The target was the YueH-like protein from Salinicoccus.

Target sequence: MLQIQTSINDARMPVFIFPHEERNTYIVSIPDMNFSLEYSRALTEADQAEEIVLHLFNVMDEAACEAVARDITRATSTK

Starting minibinder: MSEEEFLAALRELPGDADDPAFRAQLVNNFMYYVLGNLEELSEADVEDIHAAVRAELSPEQQAVFEEVFGDLVEWWREQRS

Backbone model:
Amino acid sequence: MLQIQTSINDARMPVFIFPHEERNTYIVSIPDMNFSLEYSRALTEADQAEEIVLHLFNVMDEAACEAVARDITRATSTK
Amino acid sequence: MSEEEFLAALRELPGDADDPAFRAQLVNNFMYYVLGNLEELSEADVEDIHAAVRAELSPEQQAVFEEVFGDLVEWWREQRS
């Protein structure tokens, strides 16, 4: 499992990224935002970022969504 | 969050075990619980939680929980060492 720090509304908070091998997915958890999402690891990096942005958009503005999605996809790419 | 609150939250999850929201929310609730109790949880406490969770979930939900639980527990152990 990966853990990163991200900035949301000028607050730093942990993001947990759980590689779910049996389903070939990532599960993202941001407990401080009560946010969670499961998405396929088979998606391209760009499509993974888009999936994350679409779900984050419910809880933050577009610029923040894109920044957080980049932090997450960068972390999963360097694995 | 307390053990009772965590177990109550499990009962509120989507009933369909194939729903990605069930898996994602299960992981999120477990992370929230463990982070709040990181120093206080023992191996015996985690074993008791495992048994209690199995009692609350349907067979299909239980199978999904077993897919993720081992890795979550391993992460928790790494934080304590």

All structures and changes in binding described here are computational predictions, not experimental observations.

The first round changed binder Val68 to His, in helix 4, where the valine had rested against target His20. The mutation was predicted to be beneficial, and the variant became the template, the best design so far and the basis for further mutation and comparison. His68 lay against both Phe18 and His20 of the target and hydrogen-bonded to the latter, suggesting that a polar ring filled this site better than a small branched group.

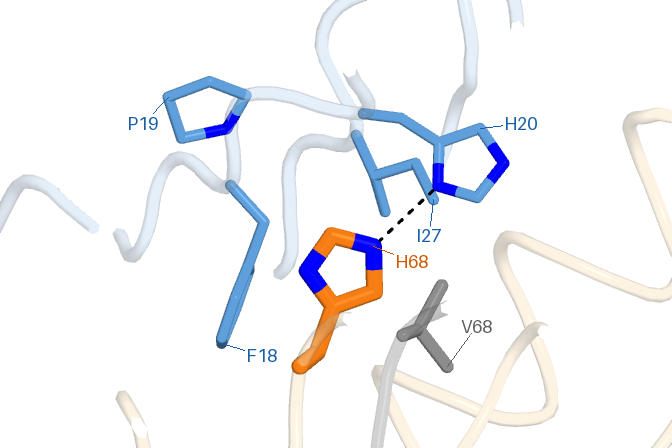
Binder Val68 to His near target Phe18 and His20, with the old side chain gray, the new one orange and target residues blue. Throughout, dashed lines are the polar contacts of just the one model drawn; the discussion ignores those that don't recur across predictions.

Round 2 changed the neighbouring Glu67 to Arg. The glutamate had hydrogen-bonded to target His20 and the backbone of Glu21 and Glu22, close to the negative charge of Glu22. The mutation was predicted to be neutral and was not kept. Arginine formed a salt bridge with Glu22, a gain perhaps cancelled by the lost hydrogen bonds.

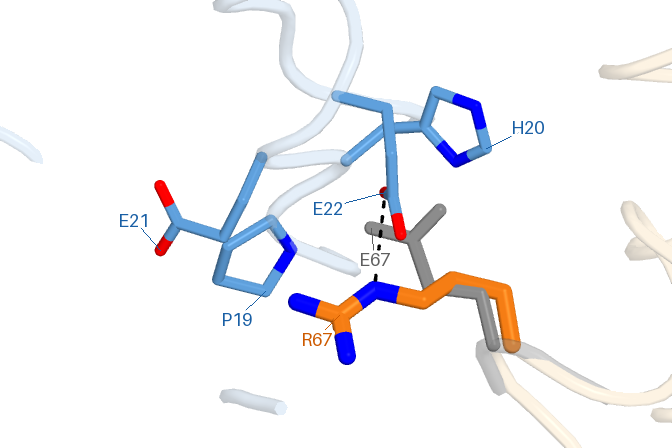
Binder Glu67 to Arg, with target His20, Glu21 and Glu22.

In binder helix 2, Asn28 to Gln lengthened a residue that hydrogen-bonded to target Ser29 and Asn34. The variant came out level in the prediction, and the template stood. Glutamine kept those bonds and reached the target backbone at Phe35 and Ser36, but contacts lost elsewhere, with target Arg23 and Pro31, may have offset this.

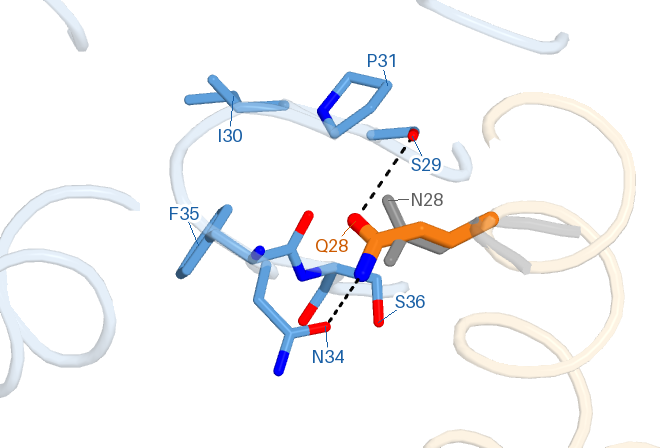
Binder Asn28 to Gln, with target Ser29, Asn34, Phe35 and Ser36.

Round 4 combined Asp18 to Phe, Arg23 to Ile, Ala24 to Met and Leu72 to Ile. Binder Asp18 and Arg23 had formed salt bridges with target Arg23 and Glu38, respectively, while Ala24 touched target Ser36 and Leu37, and Leu72 met target Phe18. The modelled interface deteriorated sharply. No reliable binding arrangement emerged, so no single mutation could be blamed.

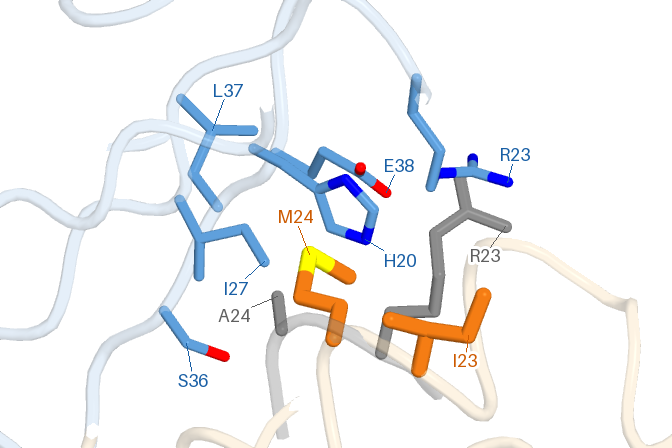
Binder Arg23 to Ile and Ala24 to Met, with target Arg23, Ser36, Leu37 and Glu38.

Next came Val27 to Phe, Met31 to Gln, Tyr32 to Ile and Val64 to Lys. On the target, Val27 had covered Phe18 and Ile27, Met31 had met Phe16 and shared Pro31 with Tyr32, and Val64 had grazed His20. The set was predicted to be strongly deleterious. The binder could not be placed with confidence, possibly because the hydrophobic face of helix 2 had been disrupted.

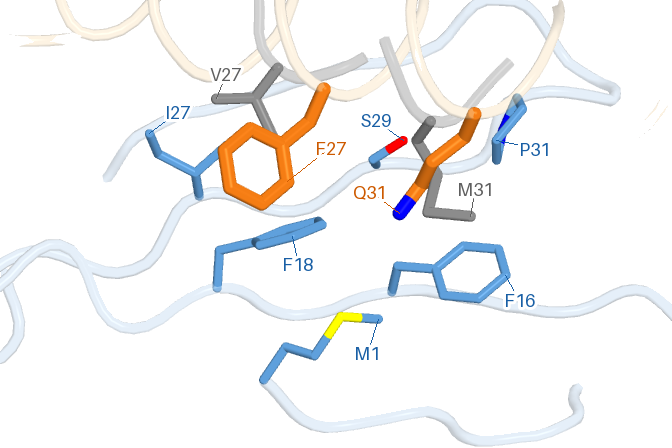
Binder Met31 to Gln and Val27 to Phe, overlaid on the template's pose, with target Phe16, Phe18, Ile27 and Pro31.

Round 6, His68 to Ser, replaced the binder ring lying against target Phe18 and His20. The variant came out far behind in the prediction. Serine made no lasting contact, and binder Glu67 no longer rested on His20. Position 68 apparently needed enough bulk to reach the target's rings.

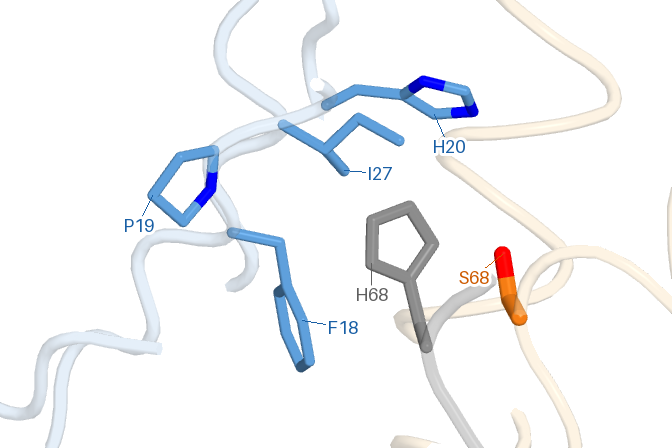
Binder His68 to Ser, with target Phe18 and His20.

Round 7 brought Ala24 to Ser, Met31 to Tyr, Leu35 to Asp and Glu67 to Ile. The alanine had faced target Ser36 and Leu37, the methionine and leucine target Phe16 and Pro31, and the glutamate target His20 through Glu22. The modelled interface deteriorated severely, leaving no dependable pose. A carboxylate beside nonpolar groups may have contributed, although its effect was not isolated.

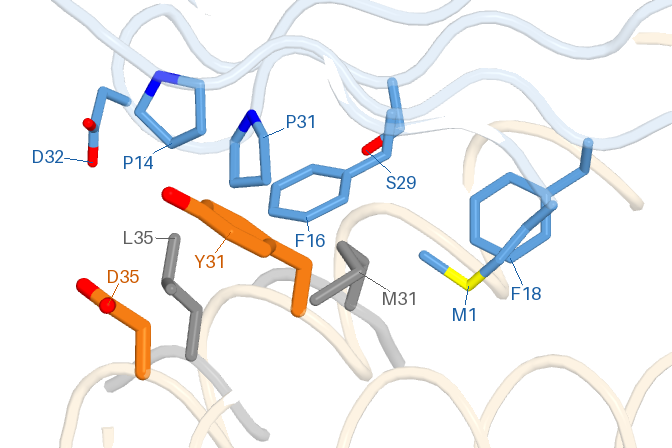
Binder Met31 to Tyr and Leu35 to Asp, overlaid on the template's pose, with target Phe16, Pro31 and Asp32.

In a binder loop, Asp18 to Trp replaced the salt-bridge partner of target Arg23. It was predicted to be strongly deleterious, and the complex had no trustworthy geometry. The same bridge had vanished without net penalty in round 3, so the bulky indole was perhaps the greater problem.

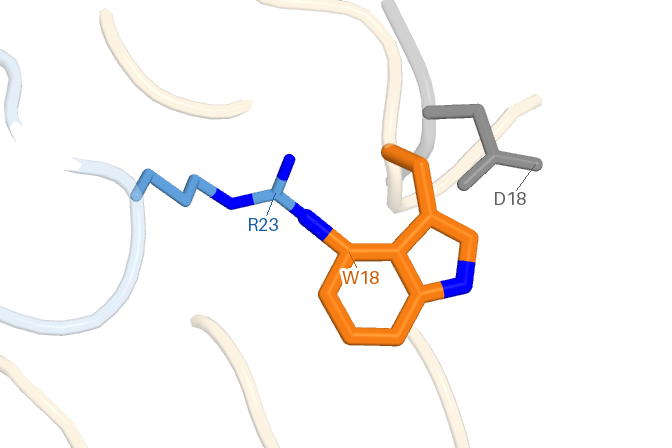
Binder Asp18 to Trp, with target Arg23.

Round 9 changed Ala44 to Gly, at a position in binder helix 3 with no persistent target contact. The modelled interface was essentially unchanged, and alanine was retained. Glycine did not engage the target either.

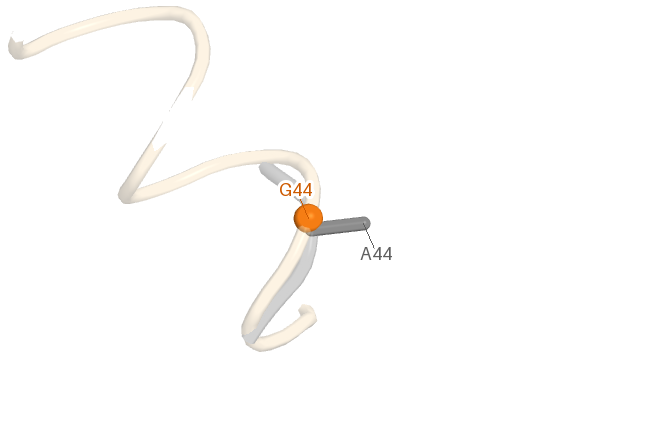
Binder Ala44 to Gly, with no target residue close enough to draw.

Val27 to Thr put a hydroxyl on the binder side chain that lay against target Phe18 and Ile27. This variant came out far behind in the prediction. Threonine touched the same residues, so the likely cost was burying a polar group against a surface that offered it no hydrogen bond.

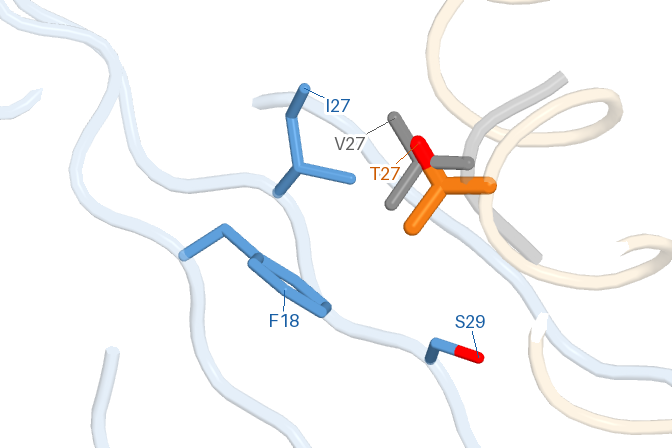
Binder Val27 to Thr, with target Phe18, Ile27 and Ser29.

Round 11 changed Val46 to Ile, another helix 3 residue without a stable partner on the target. The modelled interface improved, and this variant became the template. Ile46 also stayed clear of the target, and binder Ala17 and Asp18 lost their bonds to target Arg23. The contacts did not explain the gain; better packing within the binder was one possibility.

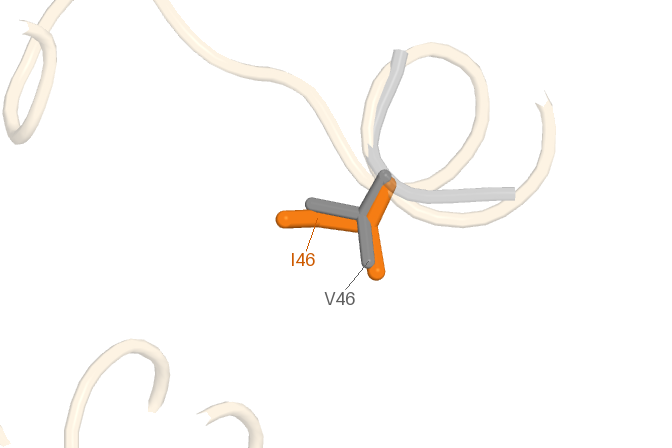
Binder Val46 to Ile, with no target residue close enough to draw.

Round 12 joined Gln25 to Ser, Met31 to Leu, Tyr32 to Met and Trp75 to Tyr. Gln25 had brushed target Ser36, Met31 had covered target Phe16, Phe18 and Pro31, and Tyr32 had leaned on that proline. Trp75 had touched target Met1 and Phe16 and hydrogen-bonded to Gln3. The combination was predicted to be deleterious. These contacts all survived and others appeared, leaving the decline unexplained.

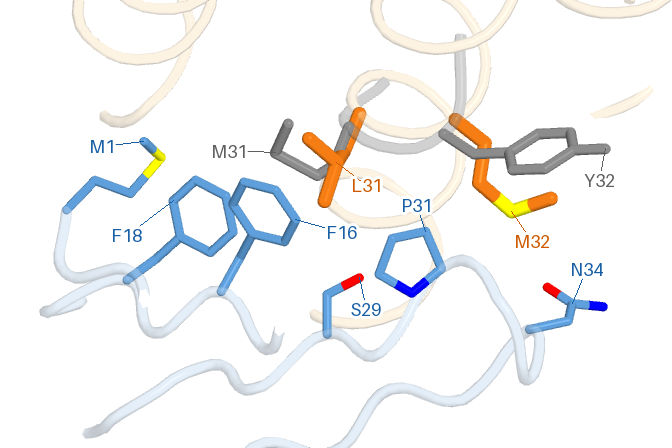
Binder Met31 to Leu and Tyr32 to Met, with target Phe16, Phe18, Pro31 and Asn34.

Ala24 to Val, Met31 to Ile, Leu35 to Ile and Glu67 to Lys followed. Ala24 had adjoined target Ser36 and Leu37, Met31 and Leu35 had shared target Phe16 and Pro31, and Glu67 had bonded to target His20 and nearby backbone. The modelled interface deteriorated greatly. Nonpolar contacts persisted, but Lys67 lacked the glutamate's hydrogen bonds, and binder Trp75 lost its bond to target Gln3. The added β-branched residues, which suit helices poorly, may also have strained helix 2.

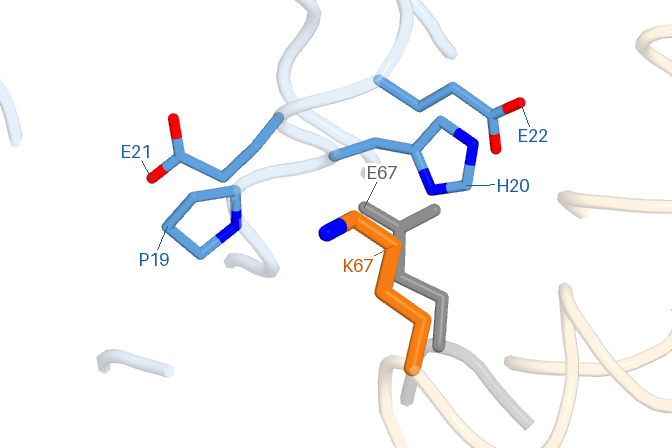
Binder Glu67 to Lys, with target His20, Glu21 and Glu22.

Round 14 comprised Leu35 to Asp, Ser42 to Asp, His68 to Phe and Asp71 to Glu. Leu35 had met target Phe16 and Pro31, His68 target Phe18 and His20, and Asp71 target Met1; Ser42, in a loop, had no regular partner. The variant came out behind in the prediction. Asp35 lost touch with Pro31, and Phe68 reached target Ile27 but could not hydrogen-bond to His20. Either loss could have contributed.

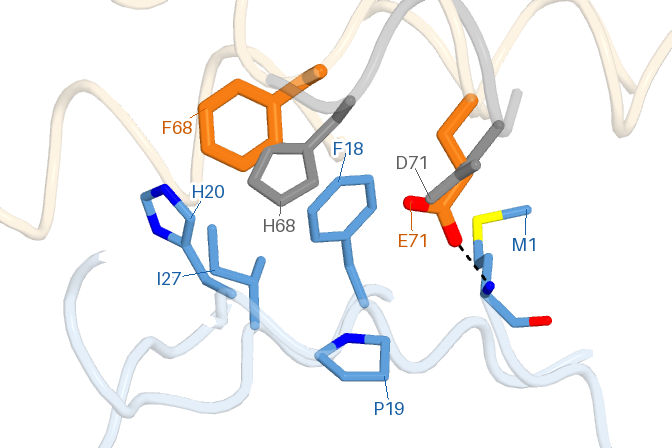
Binder His68 to Phe and Asp71 to Glu, with target Met1, Phe18, His20 and Ile27.

Val27 to Phe was then tried alone, enlarging the binder residue over target Phe18 and Ile27. It was predicted to be highly deleterious. The ring additionally reached target Met1, Phe16 and Ser29, yet binder Met31 left target Pro31, and binder Glu67 lost its bonds to the target backbone. The extra bulk probably displaced the surrounding interface.

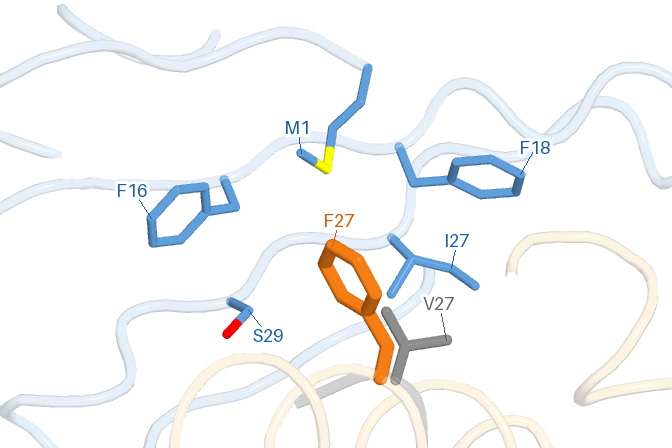
Binder Val27 to Phe, with target Met1, Phe16, Phe18, Ile27 and Ser29.

Round 16 combined Asn28 to His, Leu35 to Tyr, Ala55 to Gly and Leu72 to Ile. Asn28 had hydrogen-bonded to target Ser29, Leu35 had touched target Phe16 and Pro31, Leu72 had met target Phe18, and Ala55 had no stable contact. The variant came out ahead in the prediction and became the template. His28 bonded to target Ser29, Asn34 and the Phe35 backbone. Tyr35 kept the leucine's contacts, reached target Pro14 and hydrogen-bonded to target Asp32, while contacts at binder positions 55 and 72 were unchanged. His28 and Tyr35 were thus plausible contributors, though neither was tested alone.

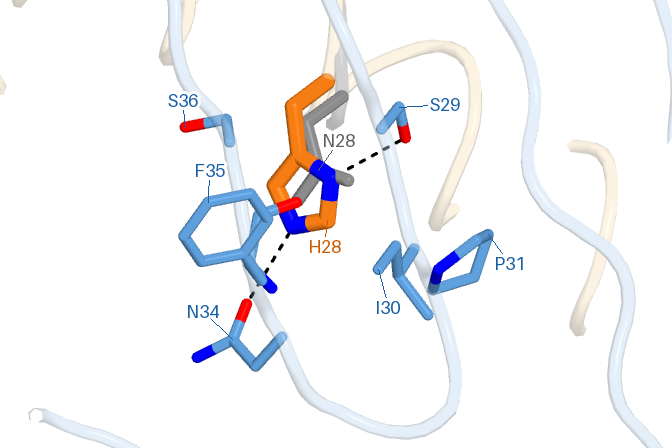
Binder Asn28 to His, with target Ser29, Asn34, Phe35 and Ser36.

Round 17 introduced Ala24 to Lys, Tyr35 to Lys, Glu67 to Tyr and Trp75 to Ile. In that order, the old residues had engaged the target at Ser36 through Glu38, around Pro31, at His20 and Arg23, and at Met1, Gln3 and Phe16. The modelled interface deteriorated steeply. Hydrogen bonds to target Asp32, His20 and Gln3 disappeared along with the salt bridge to target Arg23, losses that may have acted together.

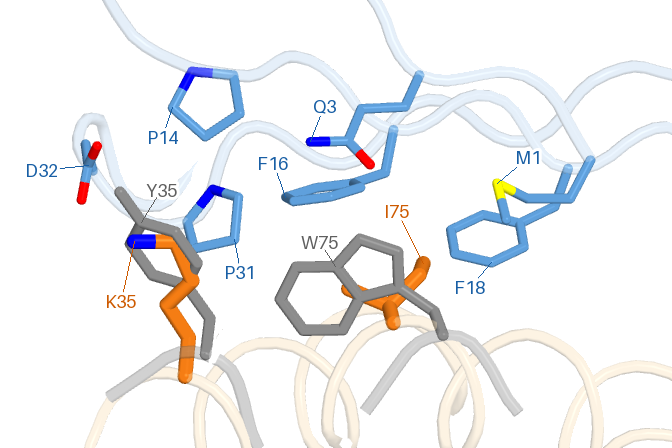
Binder Tyr35 to Lys and Trp75 to Ile, with target Met1, Gln3, Phe16, Pro31 and Asp32.

Ala24 to Met, on its own, lengthened the binder side chain facing target Ser36, Leu37 and Glu38. It came out far behind in the prediction. Methionine found no new partners, and binder Pro20 lost contact with Glu38, suggesting that there was little room between the helix and this target strand.

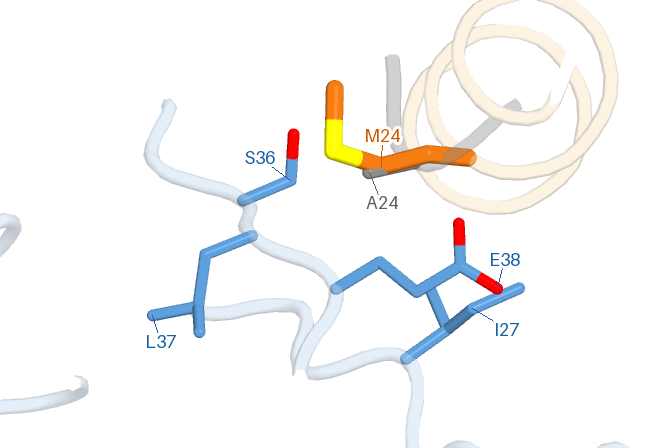
Binder Ala24 to Met, with target Ser36, Leu37 and Glu38.

Round 19 made Pro20 to Ala, Glu67 to Gly, Asp71 to Ser and Gln79 to Thr. Pro20 had touched target Glu38, Glu67 had bonded to target His20 and Arg23, Asp71 had met target Met1, and Gln79 had skimmed target Gln3. The set was predicted to be neutral and was not adopted. Ala20 still touched Glu38, Ser71 made only glancing contact, and Gly67 and Thr79 made none that lasted, implying that these positions were relatively tolerant.

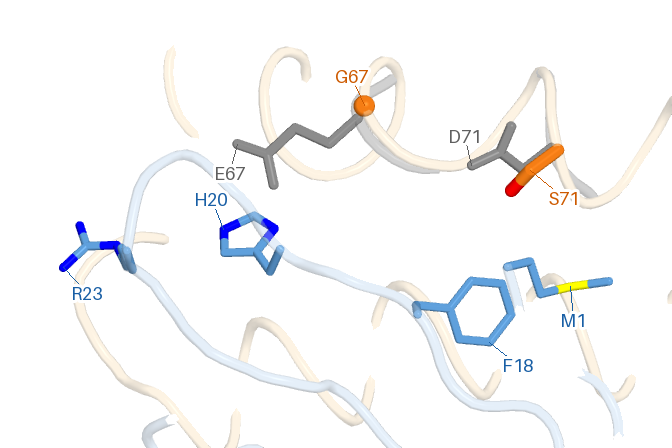
Binder Glu67 to Gly and Asp71 to Ser, with target Met1, Phe18, His20 and Arg23.

The best design was the template from round 16, carrying Asn28 to His, Leu35 to Tyr, Val46 to Ile, Ala55 to Gly, Val68 to His and Leu72 to Ile. It came out far ahead of the starting minibinder in the prediction, with a confidently modelled interface.

Final sequence: MSEEEFLAALRELPGDADDPAFRAQLVHNFMYYVYGNLEELSEADIEDIHAAVRGELSPEQQAVFEEHFGDIVEWWREQRS

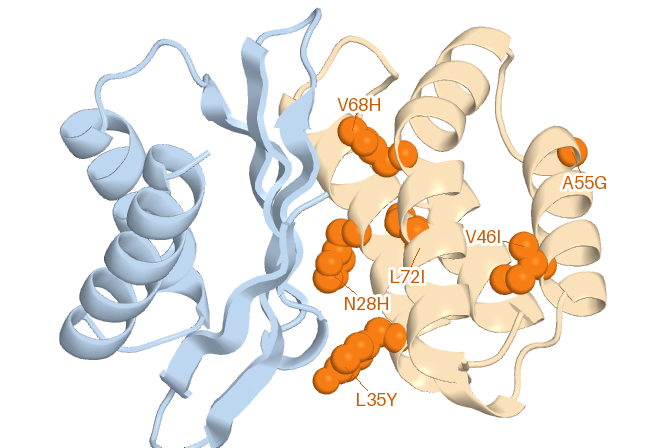
The final complex, with the target pale blue, the binder pale orange and side chains that differ from the start as orange spheres.

The predictions favored a binder whose helices 2 and 4 covered target Phe16, Phe18, Ile27 and Pro31 with closely fitted side chains. Binder position 24 did best with a small alanine, and position 27 with a compact, nonpolar valine. Position 68 favored histidine, large enough to lie against target Phe18 and His20, although its hydrogen bond was absent from the final model. Met31, Tyr32, Ile72 and Trp75 completed the binder's packing surface, and His28 and Tyr35 supplied rings that could also hydrogen-bond, but all of these were varied only in combinations. Away from the interface, isoleucine was preferred to valine at position 46.

Binder position 67 appeared more forgiving than its polar contacts suggested. The changes most clearly disfavored by the predictions were added bulk at 24 or 27, a hydroxyl at 27, a small serine at 68 and a large aromatic group at loop position 18.